Student: The target is an XRE family DNA-binding transcriptional regulator from the Chryseobacterium group: MQLRIKEVAKRKGYTMVRLSEILKLDATTMSRYNSGTVEPPLSRLEQIAKELDCEIVELLPVGEKFGHWEINGEWLGIRKK

The starting antibody Fv is: VH: QVQLQESGPGLVKPSETLSLTCTVSGFTVSRYDDHWVRQAPGKGLEWLGVISKLEETKYNTPFTSRLTISVDTSKNQFSLKLSSVTAADTAVYYCARAYQNAIDHWGQGTLVTVSS VL: EIVLTQSPDFQSVTPKEKVTITCRASQSVDFALHWYQQKPDQSPKLLIKHVDTLESGIPSRFSGSGSGTDFTLTINSLEAEDAATYYCQQSYRLPITFGQGTKLEIK

Modelled complex:
Amino acid sequence: MQLRIKEVAKRKGYTMVRLSEILKLDATTMSRYNSGTVEPPLSRLEQIAKELDCEIVELLPVGEKFGHWEINGEWLGIRKK
Amino acid sequence: QVQLQESGPGLVKPSETLSLTCTVSGFTVSRYDDHWVRQAPGKGLEWLGVISKLEETKYNTPFTSRLTISVDTSKNQFSLKLSSVTAADTAVYYCARAYQNAIDHWGQGTLVTVSS
Amino acid sequence: EIVLTQSPDFQSVTPKEKVTITCRASQSVDFALHWYQQKPDQSPKLLIKHVDTLESGIPSRFSGSGSGTDFTLTINSLEAEDAATYYCQQSYRLPITFGQGTKLEIK
Repeated sequence: MQLRIKEVAKRKGYTMVRLSEILKLDATTMSRYNSGTVEPPLSRLEQIAKELDCEIVELLPVGEKFGHWEINGEWLGIRKK
Repeated sequence: QVQLQESGPGLVKPSETLSLTCTVSGFTVSRYDDHWVRQAPGKGLEWLGVISKLEETKYNTPFTSRLTISVDTSKNQFSLKLSSVTAADTAVYYCARAYQNAIDHWGQGTLVTVSS
Repeated sequence: EIVLTQSPDFQSVTPKEKVTITCRASQSVDFALHWYQQKPDQSPKLLIKHVDTLESGIPSRFSGSGSGTDFTLTINSLEAEDAATYYCQQSYRLPITFGQGTKLEIK
């Protein structure tokens, strides 16, 4: 399952390198979490969300029937398409 | 109305520990990444370290053995301790807040002189 | 460690003129480049974040541009109050680093 870590990090002003450094996580492992090559523990997603100042659900894909709703760089929720 | 204020001794003897506290208002210390930066007289800005929203610390390489940054959420403060100081540690010390990976507010700065 | 080199180190300028300050990074810093103004005996103040985003309350005569390793701060019509030292700063990776500073003085 591909995650939205890189997309949300960029919106929040973080490079993946800087985010990984703060979390004491190897940048390669962070990239693999984002691509879905390695599944992160939920506790790691909580740490990522807290550092990015976002909700865990922003980091997740929401399927084909719903989309993440964002206006002017602010995430407003998940809405039916 | 976001404000940061450094406090602590302005004079520290060589080999002792420099200890500073940053008191903040207008925001909650645990909701931001909090930084320390210093500036030697007439010189540029030098980053010392950060304590993140997760209370993870990262220090600039020359300071990893001497620097401790901590947070006290009950007092809305974060602190710096720099051990084994020398005259080279004489500087204005700033506390600062980062939002979205950019330092957006700085304290007033406090001069710390290391002298016998 | 990423070294940021500013140019010029010092510039004496006339009010109303356009001023350009450059910052070159030793490796790409992507969008993680910021600009600060520091007036004598004051703390630094954020002017521009993430290359080109003007911080709230900063006059529109300030602008930023660039990408990768080469970045520019522009003051389109210099005001007397703009006399200060300007720093670029990267947050692409730790340790955070600053440029050596550019001092602007008024003629």

Tutor: Every structure and outcome here comes from computation, with nothing measured in a lab.

Student: The first trial changes E to H at position H:56, numbering each chain sequentially, with H: for heavy, L: for light and no prefix for the target. The glutamate lies against K24 and forms a salt bridge with it. How does the variant's affinity compare?

Tutor: It is predicted to be far higher, so this becomes the parent sequence, the best so far and the base for further mutations. H:H56 hydrogen-bonds to the I22 backbone and rests against L23 and K24, while H:L54 loses touch with L23. Close packing seems to be worth more here than the salt bridge.

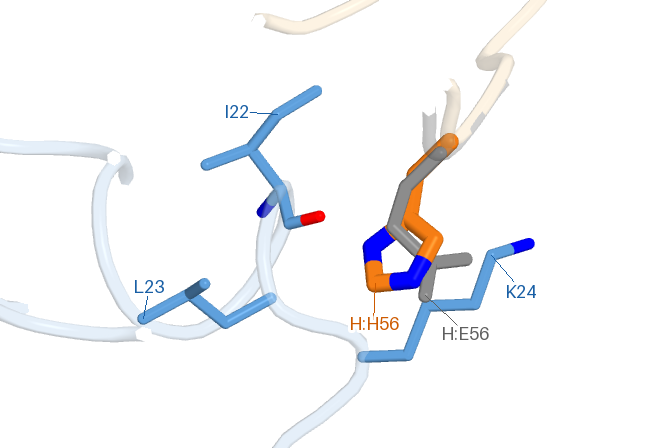
E to H at position H:56, with the old side chain gray, the new one orange, and target residues I22, L23 and K24 blue. In every panel, a dashed line is a polar contact in that particular model; the description keeps to bonds found in a majority of the models.

Student: H:L54 sits against Q47 and K50. Could L to W at position H:54 cost the binder some grip?

Tutor: Yes, the predicted grip loosens sharply, and the leucine stays. No reliable bound arrangement emerges, so I can only suppose that tryptophan is too bulky beside this target helix.

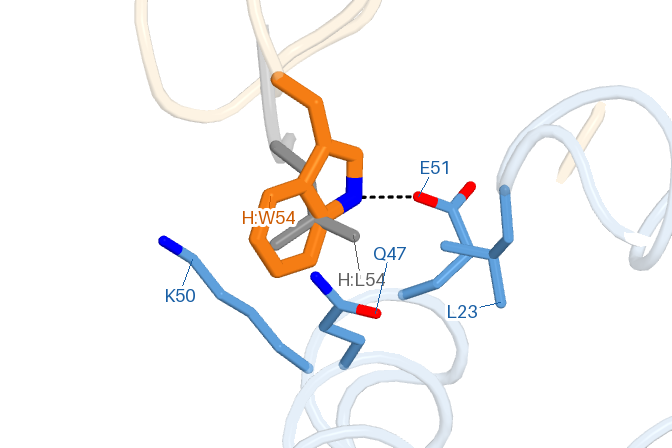
L to W at position H:54, with target residues L23, Q47, K50 and E51.

Student: L:H50 touches G13. What is the effect of H to T at position L:50?

Tutor: Neutral, as modelled, so the parent sequence stands. Threonine makes no lasting contact with the target, which suggests that this touch on G13 contributes little.

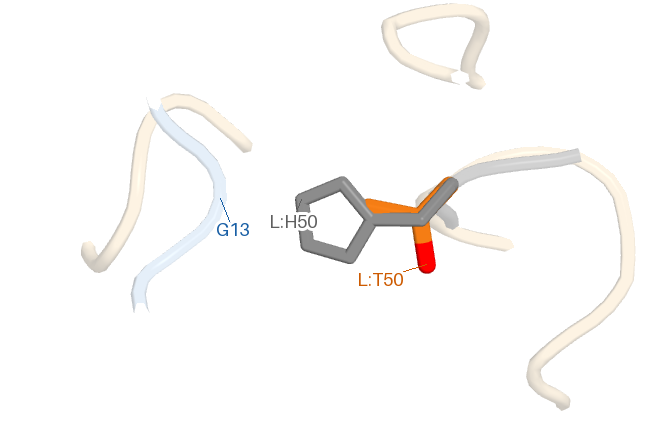
H to T at position L:50, with target residue G13.

Student: Imagine H to K at position H:56, replacing the ring that bonds to the I22 backbone and meets L23 and K24. How would affinity compare?

Tutor: It is expected to be lower, so histidine remains. Of those contacts, lysine keeps only L23, although H:K58 now leans on I22. A positive charge may sit poorly beside the target's own K24.

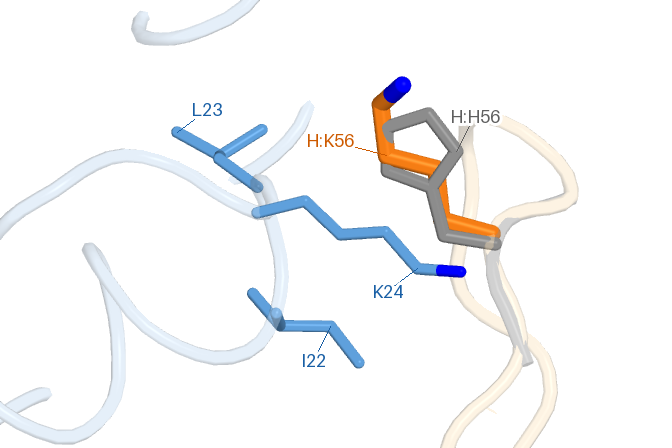
H to K at position H:56, with target residues I22, L23 and K24.

Student: L:L94 lies against R18 and E21, and its backbone hydrogen-bonds to E21. Could L to W at position L:94 weaken the hold?

Tutor: Yes, the computed hold weakens, and the mutation is dropped. Tryptophan keeps those contacts, and new ones join H:Y99 to D53 and L:D30 to T15. However, H:D33 loses its bond to Y14, H:S52 leaves I22, and H:L54 leaves Q47. The larger ring may shift how the whole binder sits.

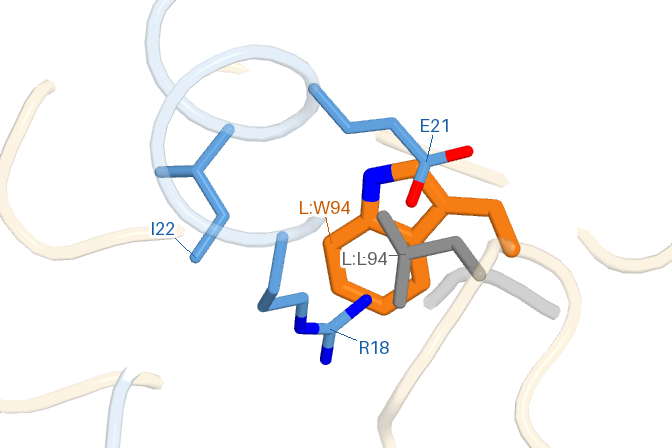
L to W at position L:94, with target residues R18, E21 and I22.

Student: This trial pairs H to A at position H:35 with H to N at position L:50. The first histidine grazes R18, and the second touches G13. What is the effect?

Tutor: Strongly negative in the prediction, so neither is kept. Neither new residue holds a target contact, while L:L94 picks up I22. Since L:50 tolerates threonine, I suspect that H:H35 supports the surrounding loops, but the trial cannot separate the two mutations.

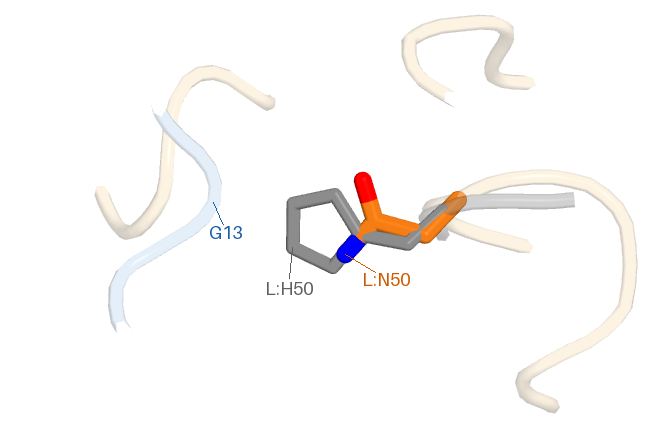
H to N at position L:50, with target residue G13.

Student: L:R93 rests on V17 and forms a salt bridge with E21. How would a version with R to L at position L:93 compare?

Tutor: Its predicted affinity is far lower, and arginine stays. The variant cannot be placed on the target with confidence, so its contacts are unknown. Losing the charge that pairs with E21 is a plausible cause.

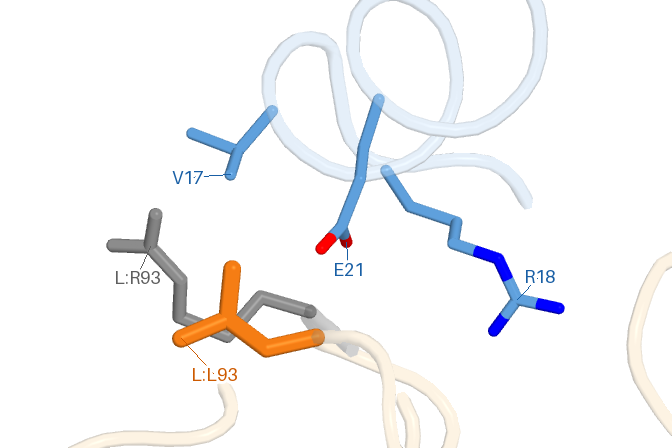
R to L at position L:93, with target residues V17, R18 and E21.

Student: L:F31 covers K10, G13, Y14 and T15. Could F to L at position L:31 cost some grip?

Tutor: Yes, the modelled grip is much looser, so phenylalanine is retained. Leucine finds no stable contact. It is hydrophobic too, but probably lacks the reach and flat face needed to lie along this stretch of the target.

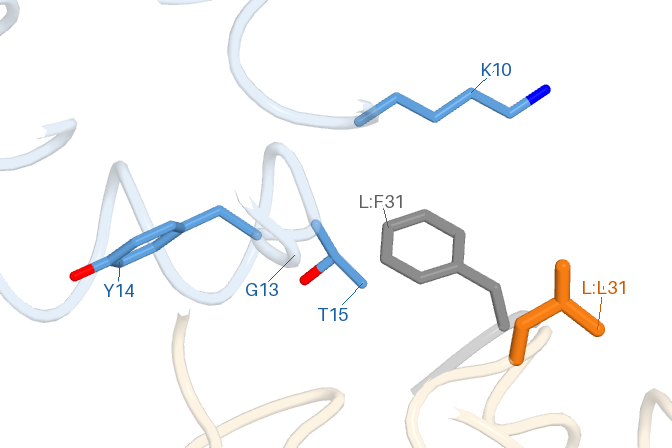
F to L at position L:31, with target residues K10, G13, Y14 and T15.

Student: Now take H to I at position H:56 with K to M at position H:58. The histidine bonds to the I22 backbone and meets L23 and K24, while the lysine only brushes E21, I22 and K24. What is the effect?

Tutor: Positive, by prediction, and both enter the parent sequence. H:I56 packs against L23 and K24 without the hydrogen bond, and H:M58 settles on K24. Nonpolar side chains may suit L23 and the hydrocarbon stem of K24, and a positive charge near K24 is gone. This trial alone credits neither mutation individually.

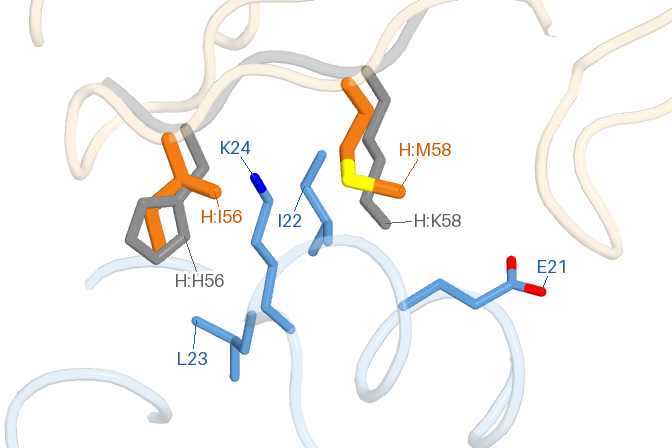
H to I at position H:56 and K to M at position H:58, with target residues E21, I22, L23 and K24.

Student: Suppose the only change is I to H at position H:56, where isoleucine meets L23 and K24. How would affinity compare?

Tutor: It is computed to be far lower, so isoleucine stays. Histidine touches both residues and regains the I22 backbone bond, but H:M58 moves from K24 to I22, H:S52 leaves I22, and H:D33 loses its bond to Y14. With methionine alongside, isoleucine matters, perhaps because the two fit around K24 together.

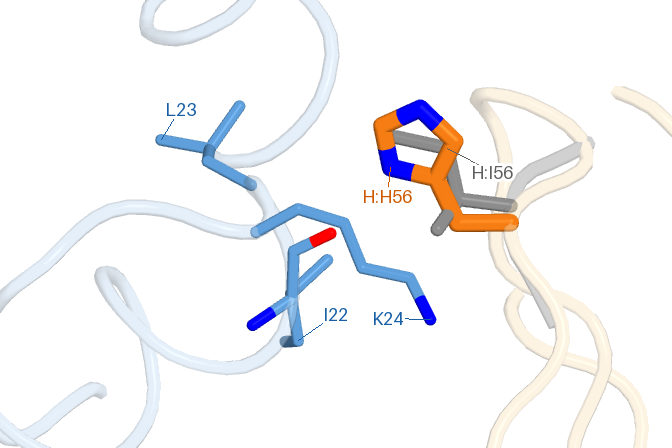
I to H at position H:56, with target residues I22, L23 and K24.

Student: H:M58 rests on K24, and H:Q100 on K12. Could M to F at position H:58, together with Q to G at position H:100, loosen the grip?

Tutor: No, the predicted grip stays about as before, and the parent sequence is unchanged. Phenylalanine spans E21, I22 and K24, while glycine only skims K12, G13 and Y14. H:Y99 reaches D53 and L:D30 reaches T15, but hydrogen bonds from H:D33 to Y14, H:T57 to K24 and L:Y92 to T15 disappear. Gains and losses may cancel.

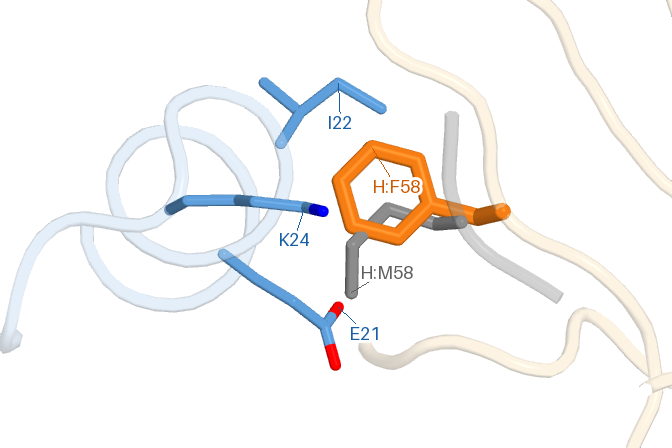
M to F at position H:58, with target residues E21, I22 and K24.

Student: L:I96 hardly reaches R18. What does I to V at position L:96 do to binding?

Tutor: The predicted effect is positive, and valine joins the parent sequence. It is just as marginal a neighbor of R18, so the contacts do not explain the gain.

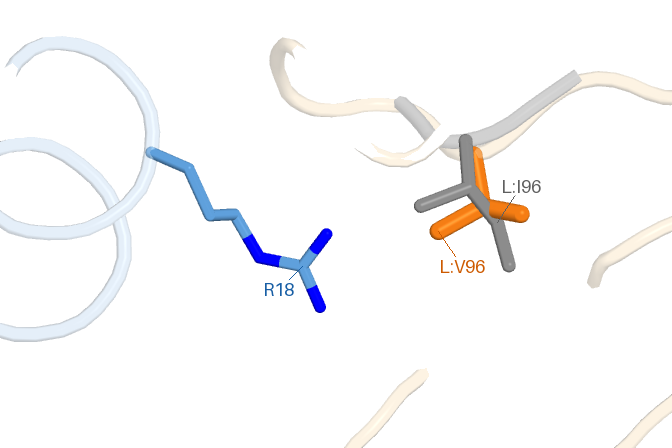
I to V at position L:96, with target residue R18.

Student: Imagine D to A at position H:33 plus Q to Y at position H:100. The aspartate hydrogen-bonds to Y14 but sits near the like charge of E51, and the glutamine touches K12. How would affinity compare?

Tutor: Modelled affinity is lower, and neither is adopted. Tyrosine still touches K12, alanine has no steady partner, and H:K53 loses both its bond to Y14 and its salt bridge with E51. The aspartate may help position that lysine, though the tyrosine could share the blame.

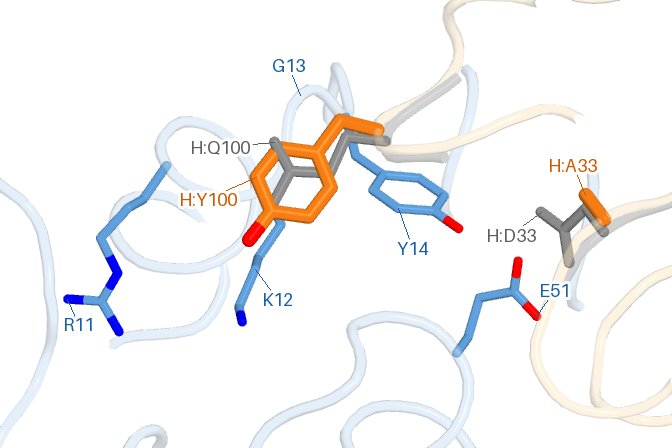
Q to Y at position H:100 and D to A at position H:33, with target residues R11, K12, G13, Y14 and E51.

Student: H:D34 has no lasting contact with the target. Could D to H at position H:34 still cost some grip?

Tutor: No, the expected grip is roughly unchanged, and the parent sequence keeps aspartate. Histidine does not engage the target either, which probably explains the tolerance.

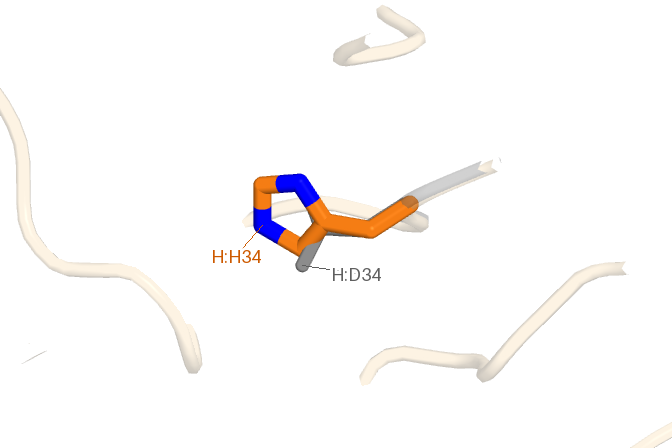
D to H at position H:34, with no target residue near enough to show.

Student: H:N101 hydrogen-bonds to R18 and the G13 backbone, and lies against Y14 and R18. What is the effect of N to V at position H:101?

Tutor: Neutral, as computed, so asparagine remains. Valine gives up both bonds and nestles against G13 and Y14. Polar groups must shed water to bond at an interface, so those bonds may offer little advantage over nonpolar packing.

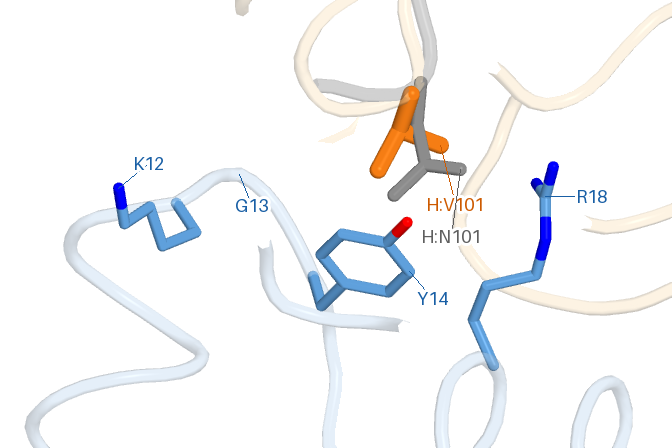
N to V at position H:101, with target residues K12, G13, Y14 and R18.

Student: H:K53 hydrogen-bonds to Y14 and meets E51 through packing, a salt bridge and a bond to its backbone. How would a version with K to W at position H:53 compare?

Tutor: Its predicted affinity is much lower, so lysine stays. Tryptophan keeps the backbone bond and lies against K50, E51 and D53, but loses the salt bridge and the Y14 bond. Nearby, H:D33 also lets go of Y14, H:L54 trades Q47 for E51, and H:I56 replaces H:S52 on I22. Added bulk apparently cannot substitute for the lysine's polar network.

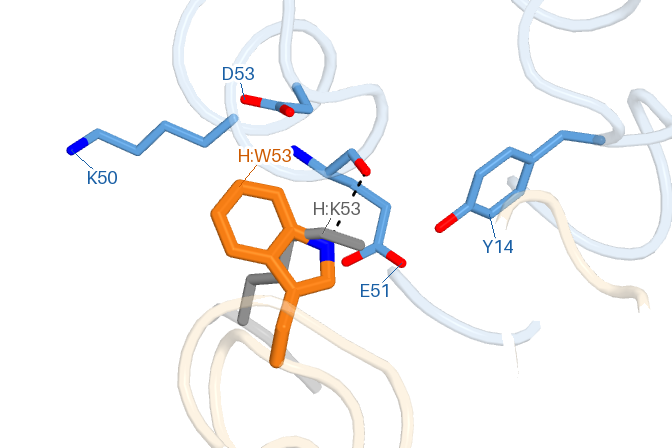
K to W at position H:53, with target residues Y14, K50, E51 and D53.

Student: Could R to I at position L:93 weaken the hold, given that arginine rests on V17 and pairs with E21?

Tutor: Yes, the modelled hold weakens greatly, and the mutation is set aside. Isoleucine only grazes V17 and E21, and neighboring L:Y92 loses its backbone bond to R18. Together with the leucine result, this suggests that the site needs arginine's charge, its length or both.

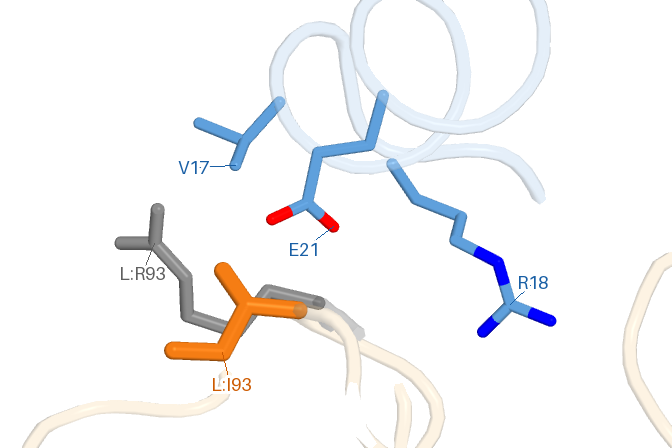
R to I at position L:93, with target residues V17, R18 and E21.

Student: Consider Q to D at position H:100 with Y to E at position L:92. The glutamine touches K12, while the tyrosine lies on T15 and V17 and bonds through its backbone to T15 and R18. What is the effect?

Tutor: Strongly negative in the prediction, so neither is carried forward. Aspartate still touches K12. Glutamate meets T15 and V17 and hydrogen-bonds to T15, but the tyrosine's backbone bonds are gone. Elsewhere, H:M58 gains I22 and L:D30 gains T15. The light-chain loop may be seated less well, although neither mutation is tested alone.

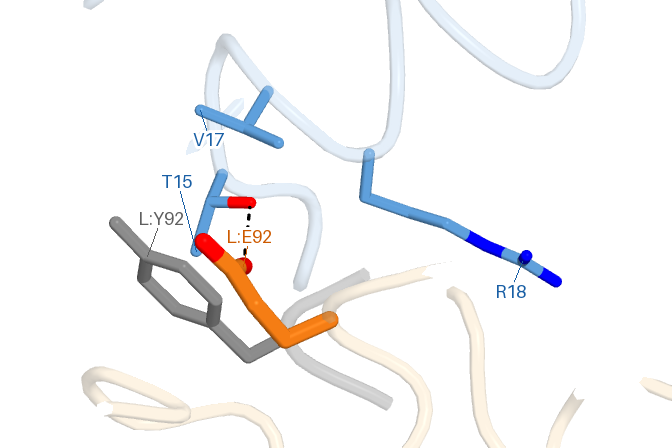
Y to E at position L:92, with target residues T15, V17 and R18.

Student: Which design ranks best overall?

Tutor: The one carrying H:I56, H:M58 and L:V96, which is predicted to bind far better than the start, with a confidently modelled interface: VH: QVQLQESGPGLVKPSETLSLTCTVSGFTVSRYDDHWVRQAPGKGLEWLGVISKLEITMYNTPFTSRLTISVDTSKNQFSLKLSSVTAADTAVYYCARAYQNAIDHWGQGTLVTVSS VL: EIVLTQSPDFQSVTPKEKVTITCRASQSVDFALHWYQQKPDQSPKLLIKHVDTLESGIPSRFSGSGSGTDFTLTINSLEAEDAATYYCQQSYRLPVTFGQGTKLEIK

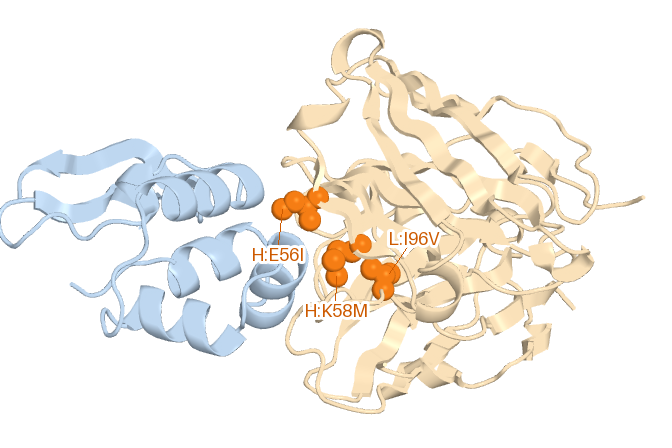
The final complex, with the target pale blue, the binder pale orange, and side chains that differ from the start as orange spheres.

Student: So what does this target want from a binder?

Tutor: The predictions favor long, positive side chains facing its glutamates, with H:K53 at E51 and L:R93 at E21, and an aromatic ring at L:31 across K10, G13, Y14 and T15. Around L23 and K24 they favor uncharged packing, best supplied here by H:I56 with H:M58. They also prefer valine to isoleucine at L:96, for unclear reasons.

Keeping H:D33, H:H35 and L:Y92 looks prudent, though that evidence comes from paired mutations. There is more freedom at H:34, H:101 and L:50, which each tolerate a substitution. The predictions argue against tryptophan at H:53, H:54 or L:94, a charged side chain at H:56, leucine at L:31, and a branched hydrophobic residue in place of L:R93.